# Designing a nanobody against a MIP18 family-like protein

The target is a MIP18 family-like domain-containing protein from Rubrobacter, and the sequence shown may be one domain of it.

Target sequence: MPGAEEVRDALREVLDPEYPISLVDLGLIRGVEVDGGVARIKLTYTCMGCPAMDMIQDDIRERLLRMEGIEEVDIEVVWDSWSRRDITPLGRKKLREVGVV

The site combines a loop running from Val14 to Pro20, a largely charged helical face including Met55, Asp59, Glu62 and Arg66, and a patch around Glu97 and Val100. The binder is a nanobody, whose antigen-binding loops are CDR1, CDR2 and CDR3.

Starting nanobody: QVQLQESGGGLVQAGGSLRLSCTVSGRTDSIKAIGWFRQAAGKGREFVAAMLSLGGFTYHTDSVKGRFTISKDSAKNTMYLQMNSLKPEDTAVYYCAHIPRLVADPRERDATNWGQGTQVTVSS

A model of the two together, with the target as the first chain:
């Protein structure tokens, strides 16, 4: 049975549709819980890729449903306050490499 | 179904440059990314670089960063790989492929709709 940290690690493999930065490194994953084969994800957005929200949710579901022991993915969109401070050090490095300041 | 075709390969001396083309046709409305992979003799296909359809940003494997650049010509439905400062270790068959799910480190299994491949040979 994968736990919350294993699910969060899997989400580090999923990129934002606009920037080649993982969802975790961009700070969009606000919560992860696993209960009885159900992965519960709290997801926020920055309006930088608003038209892409369906793409993000589809990619999350496809990645997590490949995990052994995950049978269902429940995504809750939350309006947590997001700022550039939520971007991880690795995410900031990658944004500088593609010229986003 | 998306269809991809590579061209532009050839023989070039170390330090030289070459531009590969990937022509995209067929069903293109759901493409999230198109990438370049390469296969050296006796090895698997390894990721080189990709372009995200939304926003047009690109990313590369470390060994080609600073030397290879992806661009596109939307009027011709063509993506280009500009390869500069070529080294003998860049010798490989180069493929373009559709990457239907966006992953940070694409592997051969993450790509579909492979083109036929174009040979790039870099002599010392």
């Amino acid at each position: 049975m994968p736990g919350a940290e294993e699910v969060r690690d899997a989400l580090r493999e999923v990129l934002d549709p606009e920037y080649p930065i993982s969802l975790v490194d961009l700070g969009l994953i606000r919560g992860v819980e696993v209960d009885g084969g159900v992965a519960r994800i709290k997801l926020t957005y920055t309006c930088m890729g608003c038209p892409a929200m369906d793409m993000i949710q589809d990619d999350i579901r496809e990645r997590l449903l490949r995990m052994e022991g995950i049978e269902e993915v429940d995504i809750e969109v939350v309006w947590d306050s997001w700022s550039r401070r939520d971007i991880t050090p690795l995410g900031r490095k990658k944004l500088r490499e593609v010229g986003v300041v | 179904q998306v269809q991809l075709q590579e061209s532009g390969g050839g023989l070039v001396q170390a330090g030289g440059s070459l531009r590969l083309s990937c022509t995209v046709s067929g069903r293109t409305d759901s493409i999230k990314a198109i990438g370049w992979f390469r296969q050296a003799a006796g090895k698997g296909r390894e990721f080189v670089a990709a372009m995200l359809s939304l926003g047009g940003f690109t990313y590369h494997t470390d060994s080609v960063k600073g030397r290879f650049t992806i661009s596109k010509d939307s009027a011709k439905n063509t993506m280009y790989l500009q390869m500069n400062s070529l080294k003998p270790e860049d010798t490989a068959v180069y493929y373009c492929a559709h990457i239907p799910r966006l992953v940070a480190d694409p592997r051969e299994r993450d790509a579909t709709n492979w083109g036929q491949g174009t040979q790039v040979t870099v002599s010392s």

Numbering is sequential along each chain, without an antibody scheme. Every structure and binding outcome here comes from computation rather than experiment.

Each design modifies the incumbent, the best nanobody so far, and is compared with it. Replacements are always in the nanobody, and the residues they contact are the target's.

## Design 1

We begin in CDR2 with tyrosine 59 to tryptophan. The tyrosine rests against the target's Leu15 and Pro20. Computed binding goes down, and the starting nanobody remains the incumbent. No reliable binding arrangement emerges, perhaps because the larger ring does not fit.

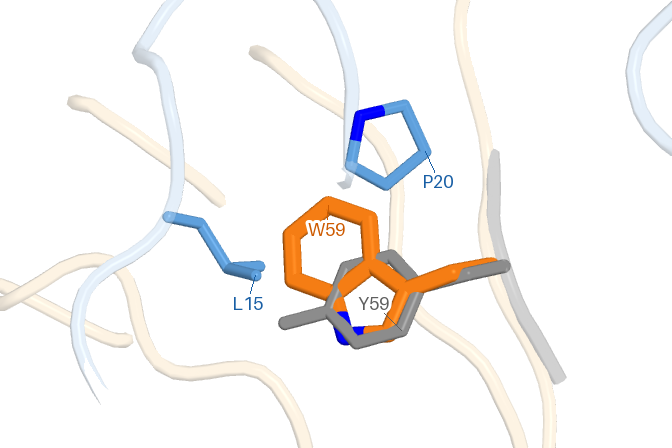
Tyrosine 59 to tryptophan, overlaid on the earlier pose near Leu15 and Pro20, with the old side chain gray, the new orange and target residues blue. Only one of the repeated predictions is pictured each time, with dashes for its possible hydrogen bonds; the description keeps to bonds found in a majority of the models.

## Design 2

Leucine 54 to methionine alters a CDR2 residue lying against Pro17 and Glu18. Computed binding holds about level, so leucine stays. Methionine keeps these contacts and also reaches Ala52. One flexible hydrophobic chain seems to serve as well as the other.

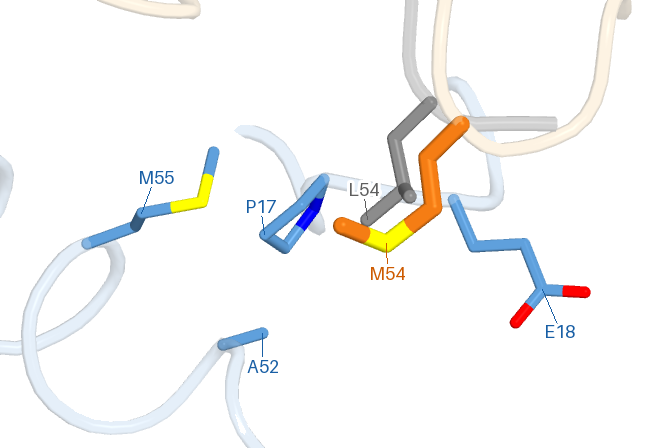
Leucine 54 to methionine, with Pro17, Glu18, Ala52 and Met55.

## Design 3

Next is leucine 52 to phenylalanine, where CDR2 meets Glu18, Tyr19 and Pro20. The replacement lowers computed binding and is dropped. The complex cannot be modelled with confidence; a rigid ring may be too bulky against this loop.

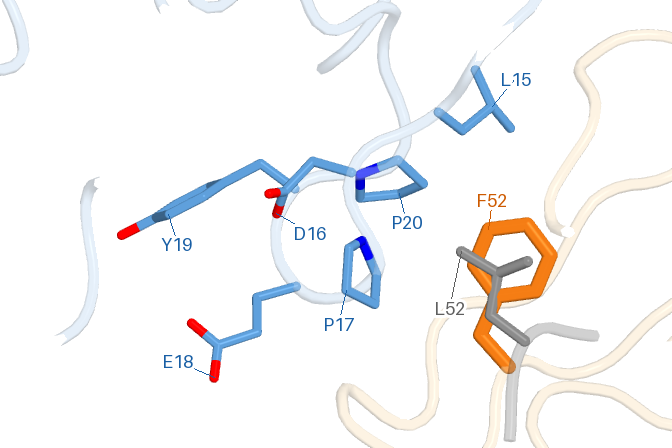
Leucine 52 to phenylalanine, beside target residues Leu15 to Pro20.

## Design 4

Leucine 52 to arginine changes the same contact with Glu18, Tyr19 and Pro20. Computed binding goes down, and leucine is retained. Again the placement is uncertain. Despite the nearby glutamate, a long charged chain probably suits the tyrosine and proline rings poorly.

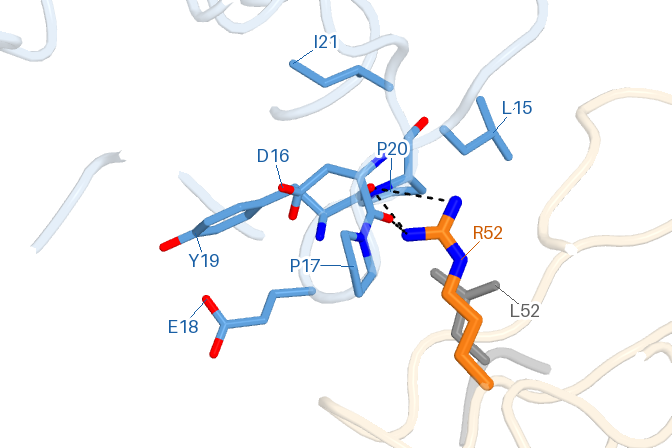
Leucine 52 to arginine, beside target residues Leu15 to Ile21.

## Design 5

Two CDR2 replacements come together: glycine 55 to serine and phenylalanine 57 to tyrosine. The glycine only grazes Glu18, while the phenylalanine contacts Tyr19, Pro20, Val98 and Val100. Computed binding goes up, and both enter the incumbent.

Serine lies against Glu18 and hydrogen-bonds to its backbone. Tyrosine keeps the aromatic contacts except Val98. The new bond could help, but this comparison cannot divide the credit.

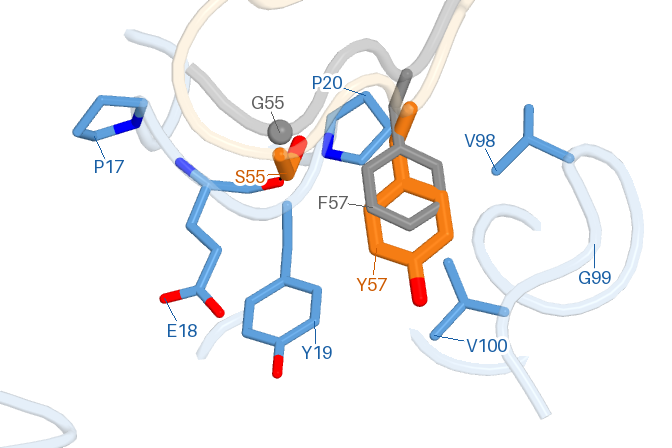
Glycine 55 to serine and phenylalanine 57 to tyrosine, with Glu18, Tyr19, Pro20, Val98 and Val100.

## Design 6

Leucine 52 to serine is paired with serine 55 to glycine. The leucine covers Glu18 through Pro20, and the serine bonds to the Glu18 backbone. Computed binding goes down sharply, and neither is kept. No dependable pose is found. Lost hydrophobic bulk at 52 is a plausible cause, though the effects are not separated.

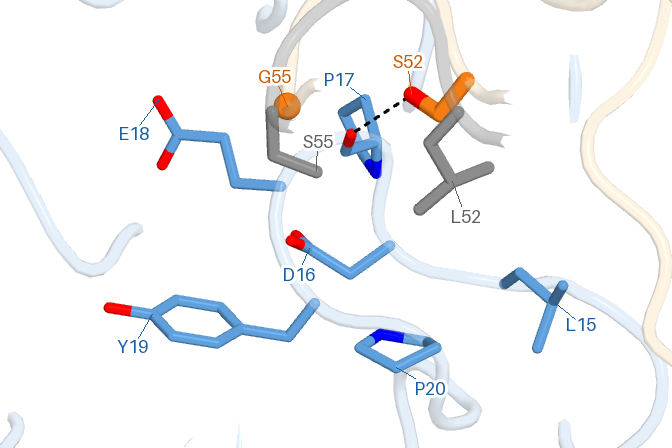
Leucine 52 to serine and serine 55 to glycine, beside target residues Leu15 to Pro20.

## Design 7

Leucine 54 to arginine puts a positive charge where leucine touches Pro17 and Glu18. The incumbent stands, as computed binding goes down. Arginine keeps Pro17 but loses Glu18, forming no salt bridge. The position appears to prefer nonpolar contact.

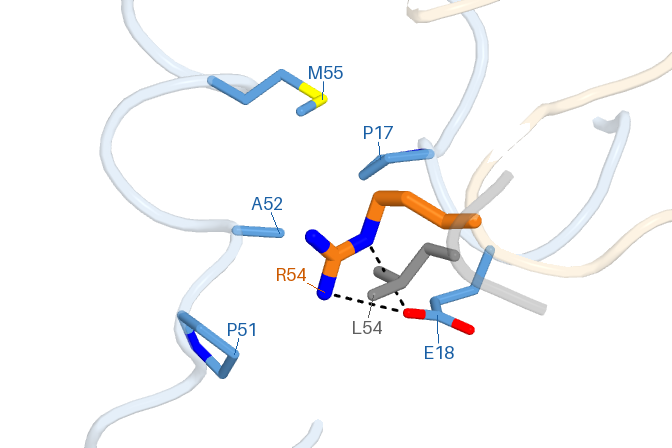
Leucine 54 to arginine, with Pro17, Glu18, Ala52 and Met55.

## Design 8

In CDR3, arginine 101 to isoleucine replaces a residue that forms a salt bridge with Asp59. Computed binding goes up by a large margin, giving a new incumbent.

Isoleucine settles against Asp59, Glu62 and Arg63. Elsewhere, the nanobody's Tyr57 regains Val98, and its Ala104 loses some contact with Glu13. An exposed salt bridge can be worth little, because water competes for both charges. A shorter side chain may fit this helix better and avoid repulsion from the target's Arg63 and Arg66.

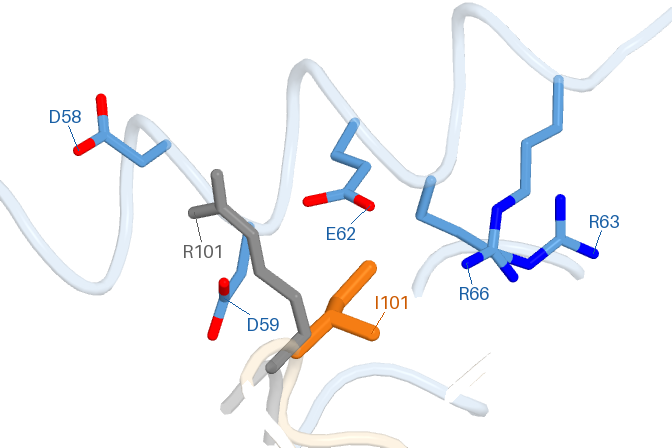
Arginine 101 to isoleucine, with Asp59, Glu62, Arg63 and Arg66.

## Design 9

Leucine 52 to phenylalanine returns in the updated nanobody, where leucine still meets Glu18, Tyr19 and Pro20. Computed binding goes down steeply, and the replacement is discarded. The ring contacts Leu15, Pro17 and Pro20, giving up Glu18 and Tyr19. Shape evidently matters here as well as hydrophobicity.

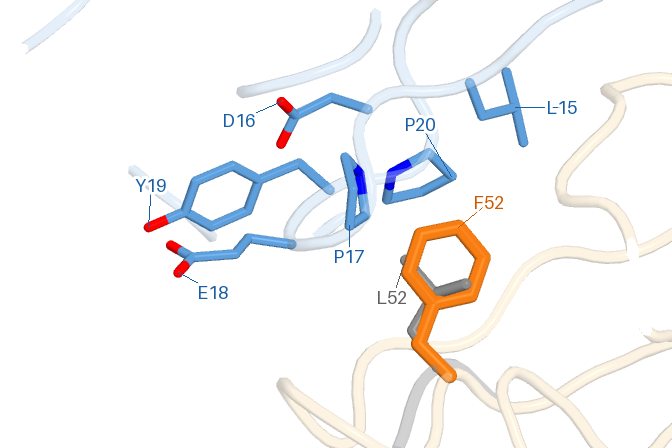
Leucine 52 to phenylalanine, with Leu15, Pro17, Glu18, Tyr19 and Pro20.

## Design 10

Leucine 54 to glutamate changes a residue now touching Pro17, Glu18 and Met55. A large fall in computed binding leaves the incumbent in place. Glutamate merely brushes Pro17. It probably both sacrifices hydrophobic contact and is repelled by Glu18.

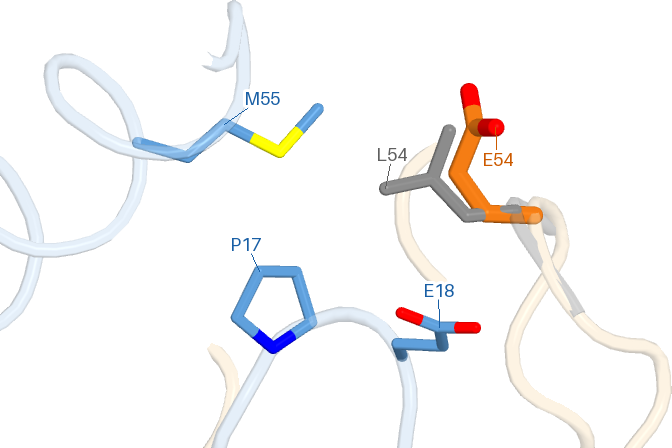
Leucine 54 to glutamate, with Pro17, Glu18 and Met55.

## Design 11

CDR3 receives proline 100 to serine and leucine 102 to phenylalanine. Proline hardly reaches Asp59; leucine touches Pro17 and hydrogen-bonds through its backbone to Leu15 and Asp59. Computed binding goes down, so neither is carried forward.

Serine stays peripheral, while phenylalanine keeps leucine's interactions and adds side-chain contact with Leu15 and Met55. However, the nanobody's Lys32 loses Met55 and its Ile101 loses Arg63. Either replacement might have unsettled these neighbors.

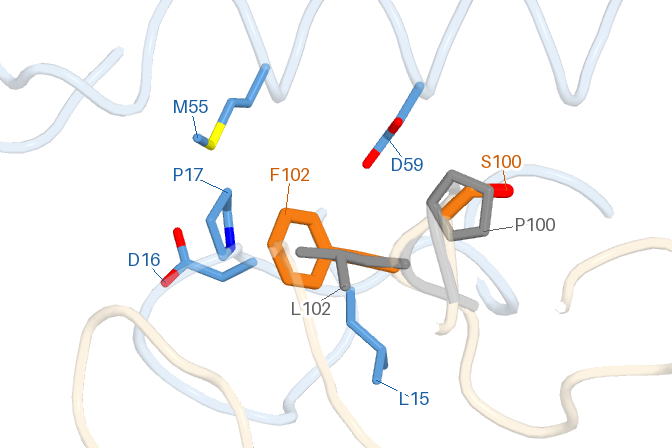
Proline 100 to serine and leucine 102 to phenylalanine, with Leu15, Pro17, Met55 and Asp59.

## Design 12

In CDR1, lysine 32 to histidine replaces a side chain that lies along Met55 and forms a salt bridge with Asp59. Computed binding goes far down, and lysine stays. The model gives no trustworthy arrangement. Shorter and mostly neutral, histidine probably lacks the necessary reach and charge.

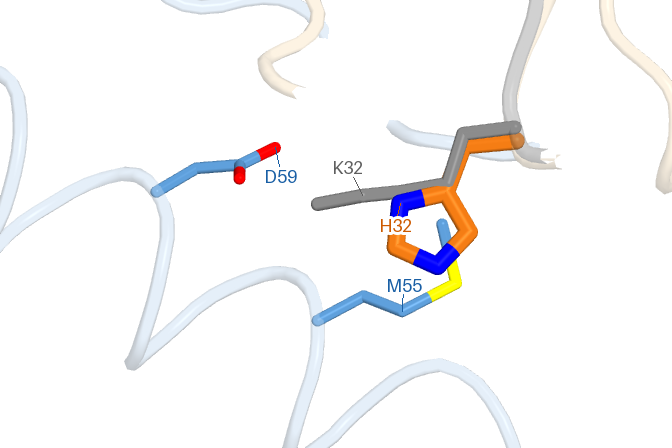
Lysine 32 to histidine, with Met55 and Asp59.

## Design 13

Leucine 52 to threonine accompanies valine 103 to leucine in CDR3. The old residues contact Glu18 through Pro20 and Glu13, respectively. Together they bring computed binding down and are set aside.

The new leucine adds Val14, but threonine only skims Pro17. CDR2 contacts shift: the nanobody's Leu54 and Ser55 leave Glu18, its Ser55 bonds to the Pro17 backbone, and its Tyr57 touches Glu18 and bonds to the Asp16 backbone. A smaller residue at 52 may let the loop slip, although neither replacement is tested alone.

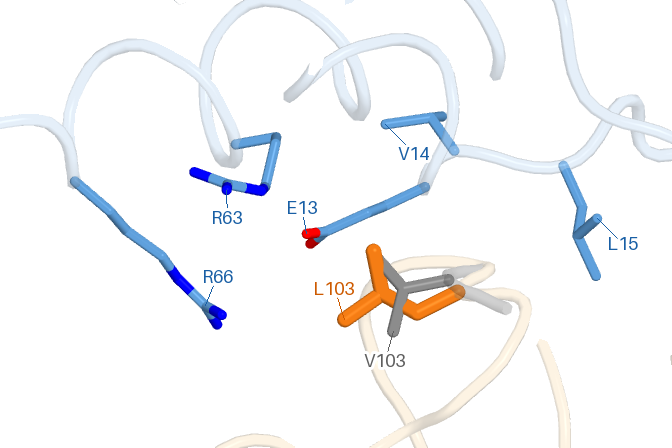
Valine 103 to leucine, with Glu13, Val14 and Leu15.

## Design 14

Leucine 102 to arginine alters the residue that touches Pro17 and makes backbone bonds to Leu15 and Asp59. Computed binding goes down, leaving the incumbent unchanged.

Arginine keeps Leu15 and Pro17 and forms a salt bridge with Asp59 in place of the backbone bond. The nanobody's Lys32 gains a bridge to Glu62 but loses Met55, its Tyr57 loses Val100, and its Ile101 loses Asp59. The new charge pairs apparently do not repay the disturbed packing.

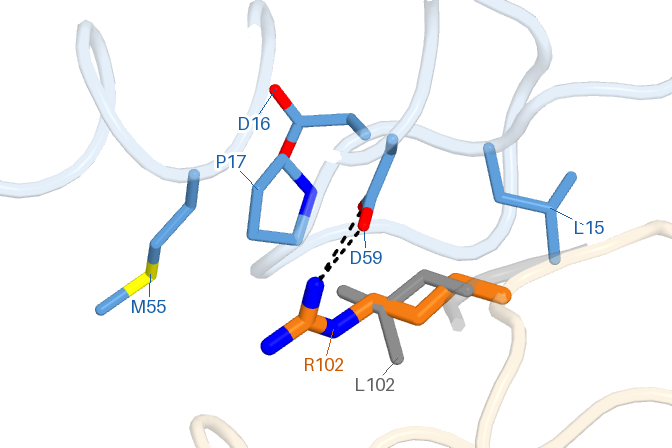
Leucine 102 to arginine, with Leu15, Pro17, Met55 and Asp59.

## Design 15

Isoleucine 101 to histidine changes the contact with Asp59, Glu62 and Arg63. Computed binding is essentially unchanged, and isoleucine remains.

Histidine hydrogen-bonds to Asp58 and Asp59 and touches Glu62. The nanobody's Lys32 gains a salt bridge with Asp58 and its Leu102 gains side-chain contact with Leu15, while its Tyr57 loses Val98. A fairly compact, largely uncharged residue seems sufficient at 101, whether polar or not.

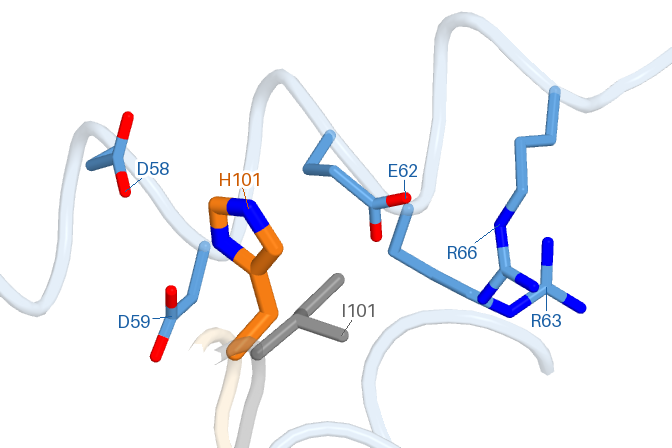
Isoleucine 101 to histidine, with Asp58, Asp59, Glu62 and Arg63.

## Design 16

Proline 100 to valine replaces a CDR3 residue in marginal contact with Asp59. Computed binding goes up, and valine joins the incumbent.

Valine is equally peripheral, so its own contacts do not explain the gain. The nanobody's Lys32, Leu54 and Arg109 gain close contact with Asp59, Ala52 and Arg66, respectively, while its Ala104 loses Leu15. Removing proline's backbone constraint may let CDR3 settle differently.

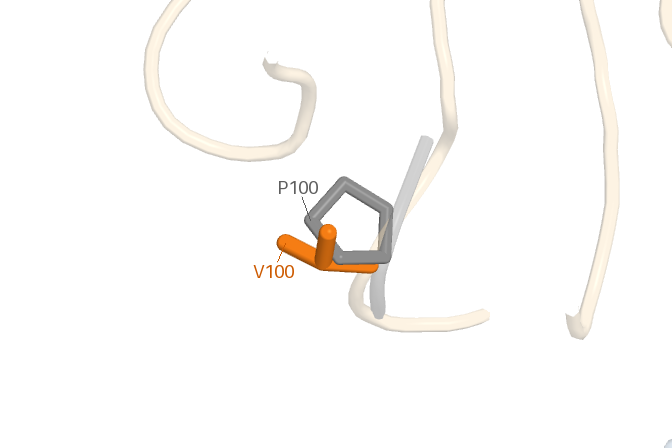
Proline 100 to valine, with no target residue near enough to be drawn.

## Design 17

Leucine 102 to glycine removes the side chain touching Pro17, at a residue whose backbone bonds to Leu15 and Asp59. Computed binding goes down heavily, so leucine is kept.

Both backbone bonds survive, but the Pro17 contact disappears. The nanobody's Leu52 loses Glu18 and its Leu54 loses Ala52, although its Ala104 regains Leu15. Glycine probably leaves a gap and loosens the loop.

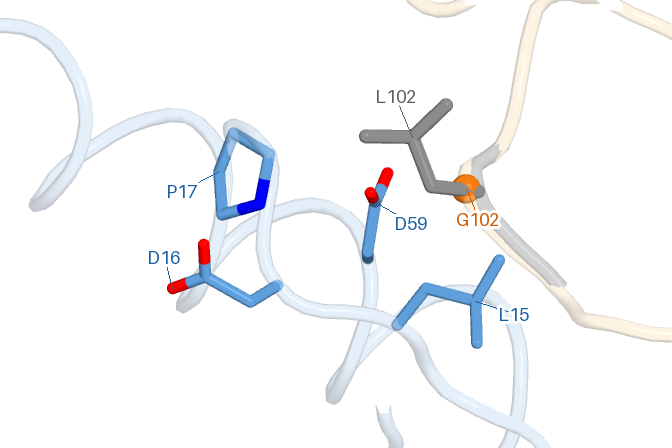
Leucine 102 to glycine, with Leu15, Pro17 and Asp59.

## Design 18

Isoleucine 101 to lysine is combined with alanine 104 to tryptophan. Isoleucine contacts Asp59, Glu62 and Arg63, and alanine makes a backbone-to-backbone hydrogen bond with Glu13. Computed binding goes down a long way, and both are dropped. The pose is unresolved. A long cation at 101, crowding at 104, or both could be responsible.

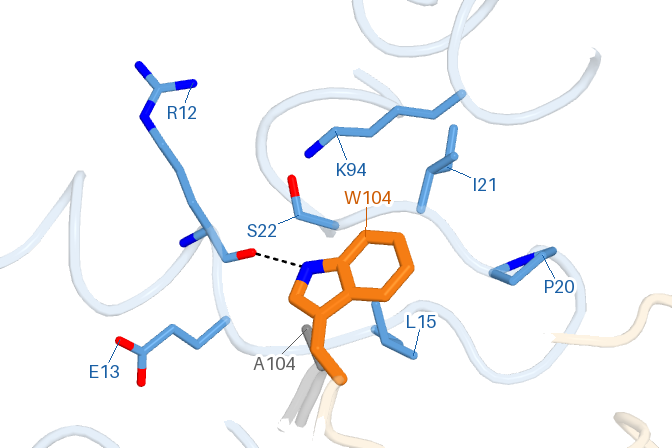
Alanine 104 to tryptophan, with Glu13, Leu15, Pro20 and Lys94.

## Design 19

Serine 55 to glycine, on its own, removes the side chain at the hydrogen bond to the Glu18 backbone. Computed binding stays about the same, and serine is retained. Glycine scarcely contacts Glu18, while the nanobody's Ile101 gains Arg66. The bond appears dispensable here, hinting that tyrosine mattered more in Design 5 and the loss of leucine in Design 6, though the backgrounds differ.

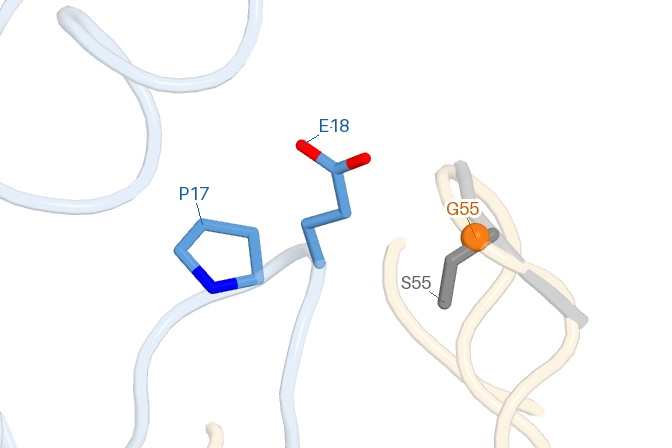
Serine 55 to glycine, with Pro17 and Glu18.

## The resulting nanobody

Design 16 is the best overall, carrying Ser55, Tyr57, Val100 and Ile101. Its predicted binding is far better than the start's, and its interface is modelled with confidence.

Final nanobody: QVQLQESGGGLVQAGGSLRLSCTVSGRTDSIKAIGWFRQAAGKGREFVAAMLSLSGYTYHTDSVKGRFTISKDSAKNTMYLQMNSLKPEDTAVYYCAHIVILVADPRERDATNWGQGTQVTVSS

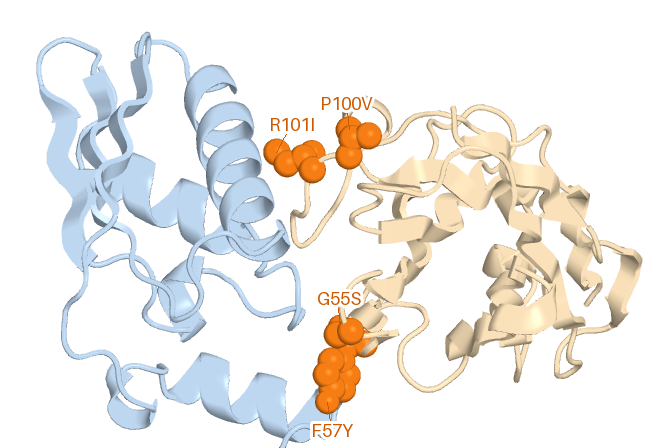
The final complex, with the target pale blue, the nanobody pale orange and side chains that differ from the start as orange spheres.

## What the target wants

Against the target's Leu15 to Pro20 loop, the predictions favor well-fitted hydrophobic side chains: leucine at nanobody positions 52 and 102, and leucine or methionine at 54. Tyrosines at 57 and 59 flank the target's Pro20, and the backbones of nanobody residues 102 and 104 bond to the target's Leu15 and Glu13. Position 55 accepts serine or glycine.

On the helical side, they favor lysine at nanobody position 32, facing the target's Met55 and Asp59, isoleucine or histidine at 101, and valine over proline at 100. Salt bridges from the nanobody's Lys65 to Glu97 and its Asp110 to Arg66 are modelled but untested.

The predictions argue against charges at 52 and 54, phenylalanine at 52, tryptophan at 59, histidine at 32, arginine at 101 or 102, and glycine at 102. Although the site is rich in acidic residues, it appears to reward a close fit more than added positive charge.